# Mutating a minibinder against a bacterial FlgD/Vpr Ig-like domain protein

The target was a bacterial FlgD/Vpr Ig-like domain-containing protein.

Target sequence: MQQTTDGGYIITGWTNSFGNGNDDAWLIKVENPLVEIDESFIPNVFALHQNYPNPFNPFTTVRYDLPEDAMVNITIYNMIGRQVRTLISNHQSAGYKSVQWNATNDAGSPVSAGIYLYMIQTGEFRQTKKMVLLK

Starting binder: SDEEIEEEMLKFYARFRENGPENAPEILEELREFLRERGESEEVVRNAARFFLVFVYENFDEAQ

Predicted structure:
Amino acid sequence: MQQTTDGGYIITGWTNSFGNGNDDAWLIKVENPLVEIDESFIPNVFALHQNYPNPFNPFTTVRYDLPEDAMVNITIYNMIGRQVRTLISNHQSAGYKSVQWNATNDAGSPVSAGIYLYMIQTGEFRQTKKMVLLK
Amino acid sequence: SDEEIEEEMLKFYARFRENGPENAPEILEELREFLRERGESEEVVRNAARFFLVFVYENFDEAQ
């Protein structure tokens, strides 16, 4: 280890008195452990899944898959086409993801029962699904 | 109000159900005109058209 900087390598298990000089700590604080990650934890494709529960009142969960790091936008619209709520607008790492909506708009106010649509956009991937809010 | 507009849009969806998928282009154009007449932006009109197509495709396969 060392590493080089983090030379993710031989350093695994070696370094680190580098900015922190901790004899005992280096044995316990290997910051780059060998992680045996099954590829099944990383999706193969972008996907937007149907919300659950559906219909809902007032909580529902939207699951989505990111096969690579991406800038993610998830937005709720009413059926007229006007935006109701931005749920996600940030950069995220690859993985199986989820987000909850509690039937409130961007101002924090409850919305009416009815049909709503949620759209994911990540680069060129875009998909829209509908959901039904009961009251 | 948005509720009134939504009620009218549900009527467009009901017409699709009653008349079958071959009328979707006509119903879609009437929906666009309805929203434009009420002063909605072209962005909203495009979103509404997209969302109508999402609904139509989901029901279109079942109507077969």

All structures and outcomes came from a computer model's view of the interface, and none was checked by experiment.

## V44S, F51L

This mutant ranked better than the start and became the running best. On binder helix 3, Phe51 had lain against target Tyr77, Gly81, Leu117 and Thr128. Leu51 kept Leu117 and reached target Met79, Ile115, Tyr116 and Lys130, while the small, polar Ser44 gave up target Ile80 and Arg82, retaining Gly81. Leucine may have fitted this largely hydrophobic patch better, though neither mutation was tested alone.

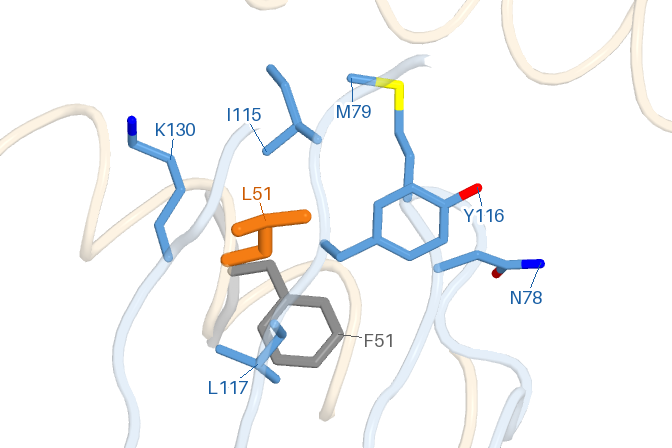
F51L near target Met79, Ile115 and Leu117, with the old side chain in gray overlaid on the new pose, the new one in orange and target residues in blue. Throughout, dashed lines are the polar contacts of just the one model drawn; only those that persist from model to model count as bonds in the text.

## D2S, E40D, R50P

Predicted binding was far worse, and the binder could not be placed reliably. Its Asp2 and Glu40 had both formed salt bridges with target Arg82. Serine removed one charge and aspartate shortened the other's reach, while proline probably disrupted helix 3.

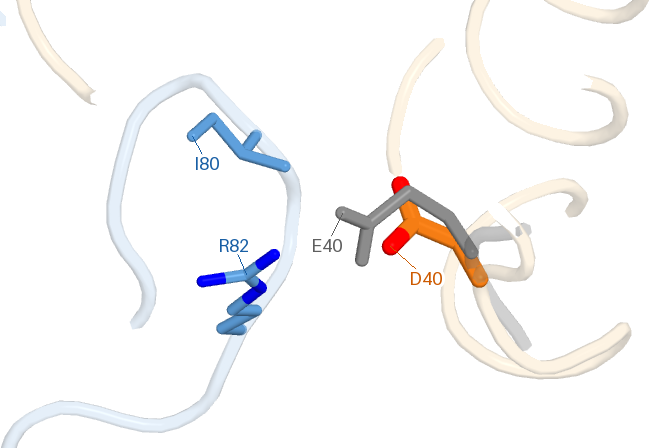
E40D overlaid on the earlier pose, beside target Ile80 and Arg82.

## L35F, E40V, E62M

The mutant ranked far worse. On binder helix 2, Phe35 gained packing against target Ile80, but Val40 in the loop lost both Ile80 and the salt bridge to target Arg82. Binder Met62 made no lasting contact. The added hydrophobic packing apparently could not replace what Glu40 had supplied.

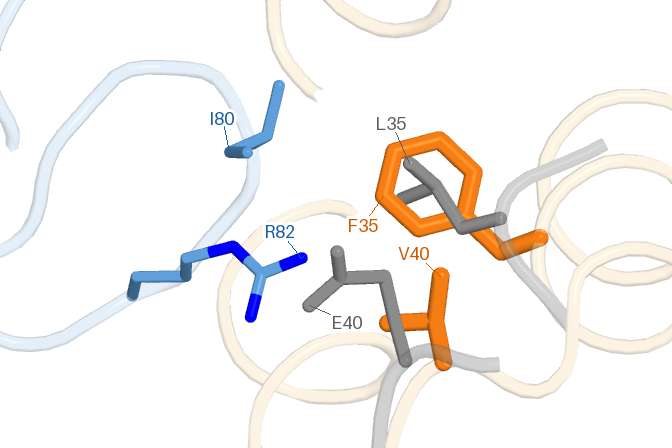
E40V and L35F with target Ile80 and Arg82.

## E40K, V54R

By the model, this mutant was far less likely to bind, and its position was uncertain. Binder Glu40 had paired with target Arg82, and binder Val54 had touched target Lys130. Each mutation therefore put a positive charge near another, making repulsion a plausible cause.

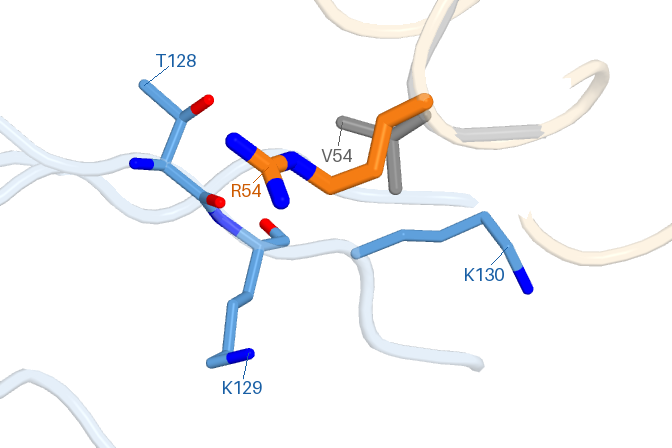
V54R overlaid on the earlier pose, near target Thr128, Lys129 and Lys130.

## D2P, S44N, L51Y

These mutations ranked far worse, leaving no dependable bound structure. Proline removed the binder's Asp2 charge opposite target Arg82, and asparagine added bulk beside target Gly81. Tyrosine may also have been too large and polar for the patch that binder Leu51 had occupied.

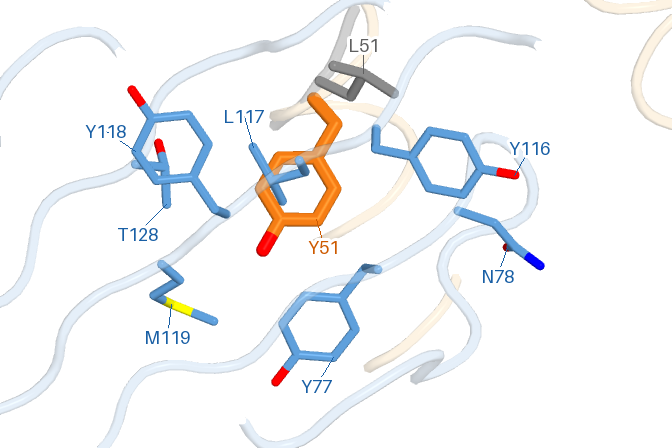
L51Y overlaid on the earlier pose, among target Tyr77, Leu117 and Met119.

## E3G, N23S, L51F

The mutant was predicted to bind worse. Binder positions 3 and 23 had no stable target contact before or after. Phe51 returned to target Tyr77 and Thr128, keeping Leu117 but leaving Met79, Ile115, Tyr116 and Lys130. This supported a preference for leucine, although glycine could also have weakened helix 1.

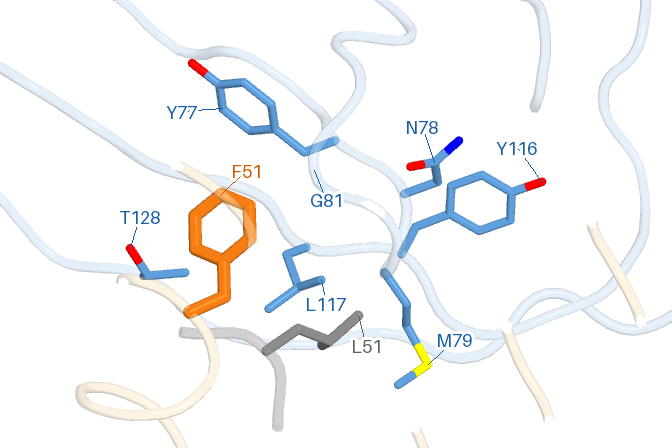
L51F with target Tyr77, Leu117 and Thr128.

## I5L, M9Y, E43S, N47Q

This combination ranked far worse, and the model could not settle on a placement. Binder Asn47 had hydrogen-bonded to the backbone of target Gly81, a geometry the longer glutamine might not match. On binder helix 1, Ile5 and Met9 had covered target Ile80 and Met79, and reshaping them may have spoiled that fit.

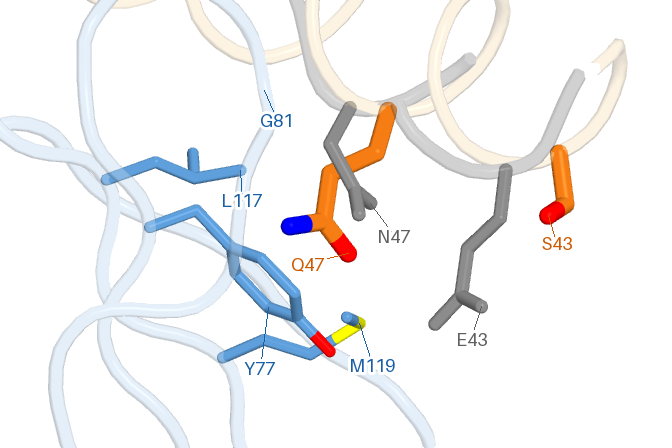
N47Q and E43S overlaid on the earlier pose, near target Tyr77 and Gly81.

## D2I, A48Q, R50W

The model made binding far less likely and gave no trustworthy pose. Isoleucine could not keep binder Asp2's salt bridge. Binder Ala48 had just grazed target Met79, Ile80 and Gly81, so glutamine may have crowded that loop. Any benefit from removing binder Arg50's charge near target Arg126 was hidden.

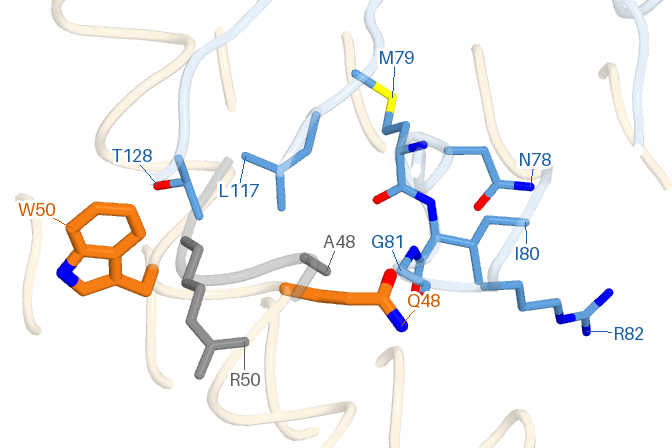
R50W and A48Q overlaid on the earlier pose, with target Met79, Ile80, Gly81 and Leu117.

## L35V, E40Q, N47S, L51F

The mutant ranked far worse, with its interface unresolved. Glutamine kept roughly the size of binder Glu40 without its charge, and serine may have been too short for Asn47's hydrogen bond to target Gly81. Neither effect could be separated from those of the two leucine replacements.

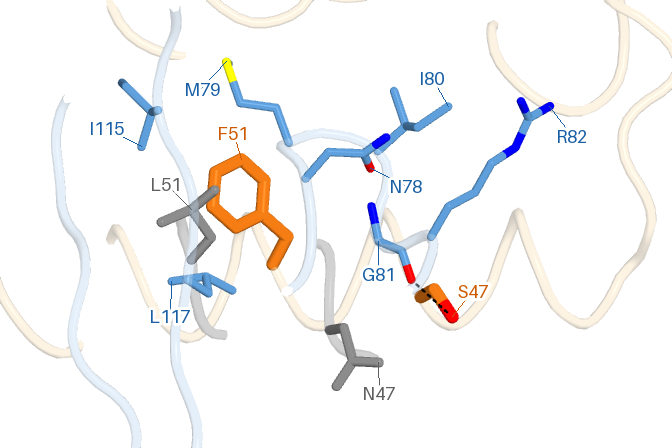
L51F and N47S near target Met79, Gly81, Ile115 and Leu117.

## D2T, L35E, A48I, E58D

Binding was predicted to be far worse, and no reliable complex emerged. The binder lost Asp2's charge and shortened Glu58, its salt-bridge partner for target Lys130. A charge at binder position 35 and bulk at 48 may also have suited the nearby hydrophobic target Ile80 poorly.

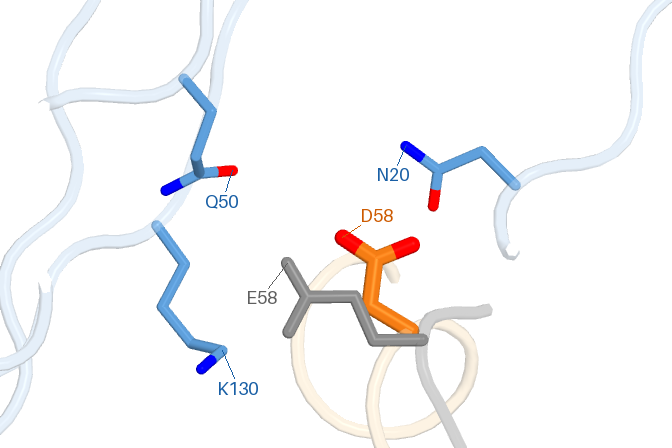
E58D overlaid on the earlier pose, with target Asn20, Gln50 and Lys130.

## M9W, L35W, E40F, S44Q

This set ranked far worse and could not be positioned with confidence. All four binder side chains had bordered the target loop from Met79 to Arg82, and all grew. Crowding was a likely cause, along with losing the Glu40 salt bridge.

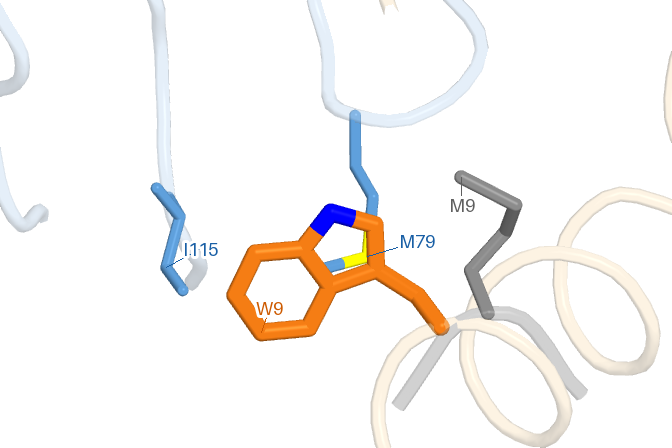
M9W overlaid on the earlier pose, beside target Met79 and Ile115.

## I5R, E8R, S44I, L51F

The mutant was far less likely to bind, by the model, and its pose shifted. Binder Arg5 kept target Ile80 but approached the like charge of Arg82, while binder Arg8 made no steady contact. Ile44 added packing on target Arg82, and Phe51 again left target Met79 and Ile115. The larger helix 3 residues may have displaced the binder.

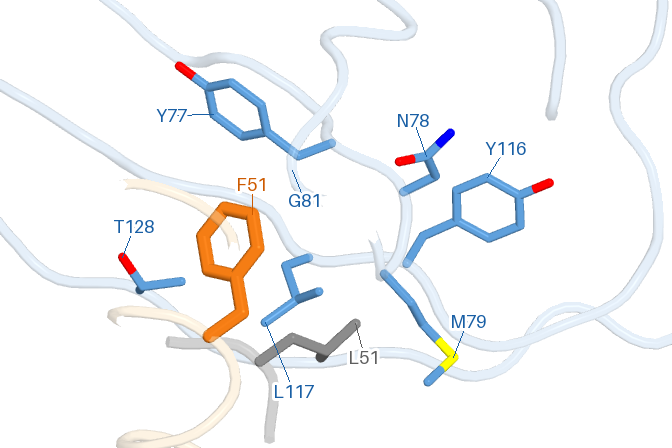
L51F among target Tyr77, Gly81, Leu117 and Thr128.

## I5Y, E40H, E62P

These mutations ranked worse. Binder Tyr5 still rested on target Ile80, but His40 only brushed it and lost the salt bridge to target Arg82. Binder Pro62 had no lasting contact. A new hydrogen bond from binder Asp2 to target Asn78 apparently did not make up the loss.

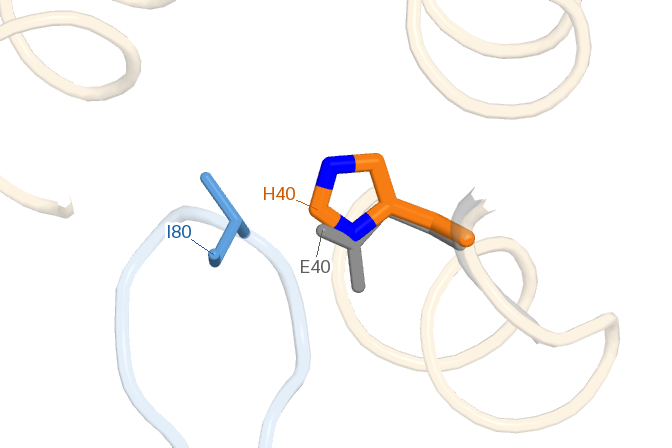
E40H beside target Ile80, with the old binder overlaid on the new pose.

## E26R, E33R, F55I, N59F

Predicted binding was far better, and this mutant became the running best. Binder Ile55 lay against target Lys130, as Phe55 had, while positions 26 and 33 on helix 2 and 59 on helix 3 had no stable target contact before or after. Binder Leu51 lost target Tyr116. The contacts did not explain the gain, which might have involved overall charge or the binder's internal packing.

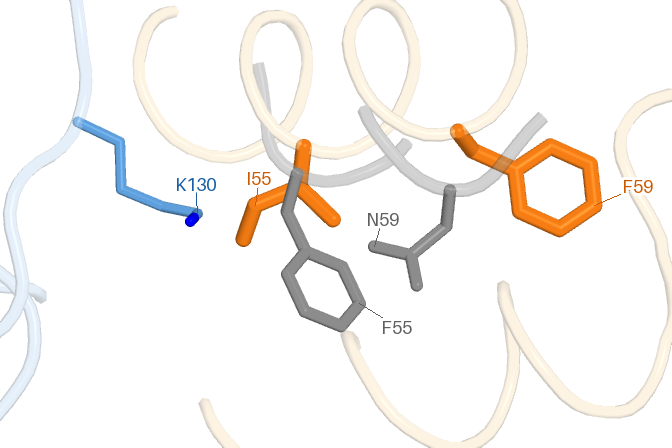
F55I and N59F with target Lys130.

## I5K, L31I, F60R

The mutant ranked better and was carried forward as the running best. Binder Lys5 kept the packing on target Ile80, presumably through its hydrocarbon stem, despite lying near the positive target Arg82. Binder positions 31 and 60 still made no steady target contact. Nothing in these contacts clearly accounted for the improvement.

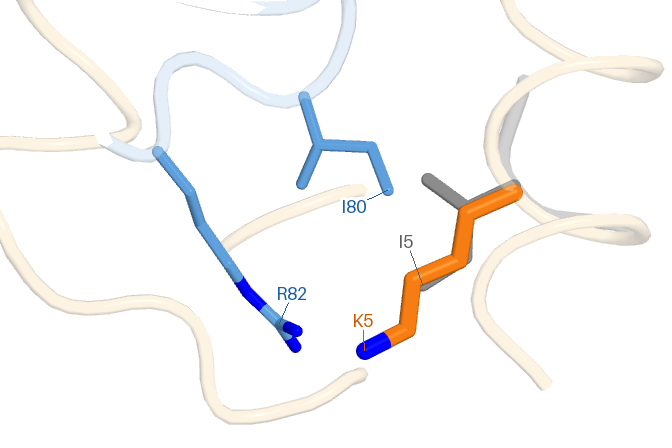
I5K beside target Ile80 and Arg82.

## D2L, K5R, M9Q, S44Q

This combination ranked far worse, without a credible bound position. Leucine removed binder Asp2's charge, which may have mattered more with a positive residue at position 5. The glutamines added polarity opposite target Met79 and bulk opposite target Gly81.

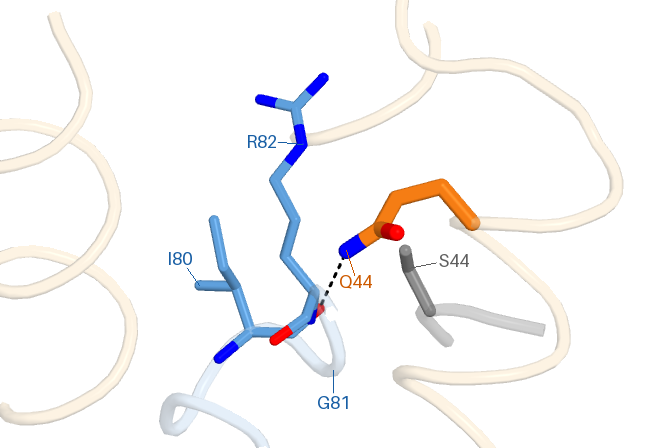
S44Q near target Ile80, Gly81 and Arg82.

## E6A, R32K

Predicted binding was about the same, so the running best stood. Binder Ala6 barely reached target Met79 and Ile80, which Glu6 had covered, while binder Ala48 gained packing on Ile80. Binder position 32 stayed off the interface. Glu6's contacts thus seemed dispensable.

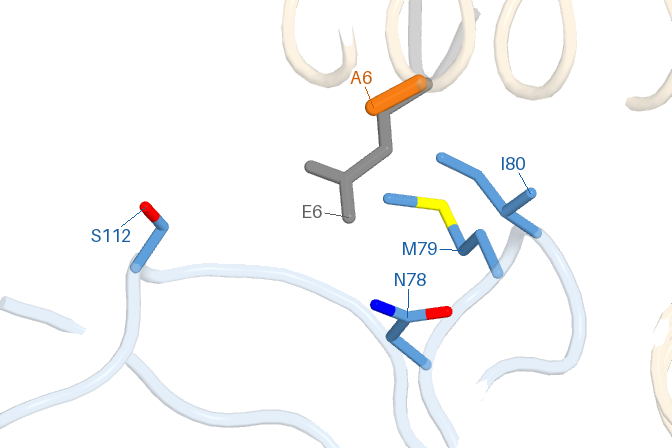
E6A with target Met79, Ile80 and Ser112.

## E40D, L51F

The pair ranked far worse. Binder Asp40 kept the salt bridge to target Arg82 but lost Ile80, suggesting that glutamate's length mattered alongside its charge. This time Phe51 did reach target Met79 and Ile115, but it lost Lys130, and binder Glu6, Tyr13 and Ser44 also lost contacts. The ring may have fitted only at its neighbors' expense.

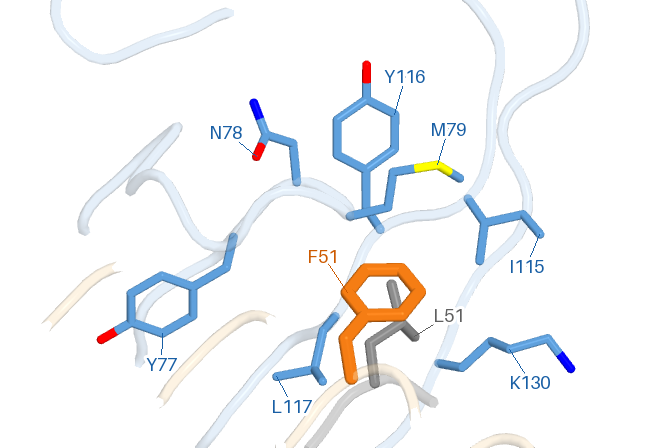
L51F among target Met79, Ile115, Leu117 and Lys130.

## E6A, E7A, R50L

This mutant ranked about level with the running best and was not kept. Binder Leu50 removed the like charge near target Arg126 but loosened the packing on target Met119, effects that may have cancelled. Binder Ala6 again only grazed target Met79 and Ile80, and position 7 had no steady contact either way.

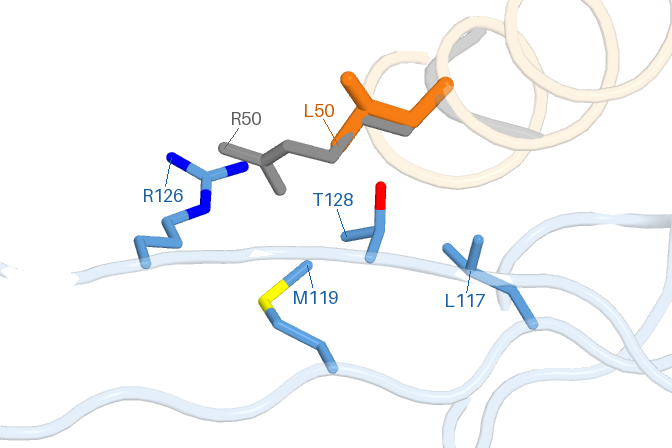
R50L near target Leu117, Met119 and Arg126.

## The final design

The best design overall came from the I5K, L31I, F60R mutant, which also carried V44S, F51L, E26R, E33R, F55I and N59F. It ranked far better than the start, with a confidently predicted interface.

Final binder: SDEEKEEEMLKFYARFRENGPENAPRILEEIRRFLRERGESEESVRNAARLFLVIVYEFRDEAQ

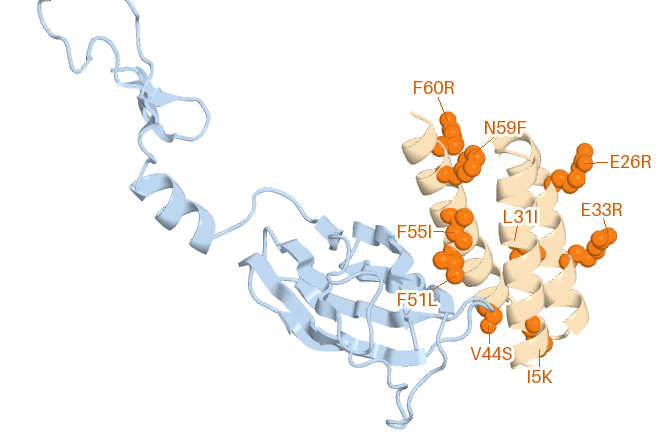
The final complex, with the target in pale blue, the binder in pale orange and side chains that differ from the start as orange spheres.

## What this target wants from a binder

Because mutations always came in groups, preferences at single positions remained inferences. The predictions favored enclosing the target loop from Met79 to Arg82. Binder Met9, Leu10 and Tyr13 gave Met79 hydrophobic cover, while the acidic Asp2 and Glu40 lay on Ile80 and paired with Arg82. Every mutant that replaced either acid ranked worse, even with aspartate at 40. Beside target Gly81, the model favored a small Ser44 and Ala48, with Asn47 supplying the hydrogen bond to the target backbone.

On the target's strands, the predictions favored binder Leu51 over an aromatic ring against Ile115 and Leu117. Target Lys130 was met by the aliphatic Val54 and Ile55 and the acidic Glu58. The group containing Ile55, Arg26, Arg33 and Phe59 gave the largest predicted gain and was worth keeping together, while binder positions 5, 6 and 50 tolerated some change.

By the model, the things to avoid were losing the acids around target Arg82, enlarging binder positions 9, 44 or 48, placing an aromatic residue at 51 and, on thinner evidence, putting proline in the middle of helix 3 or a positive charge opposite target Lys130.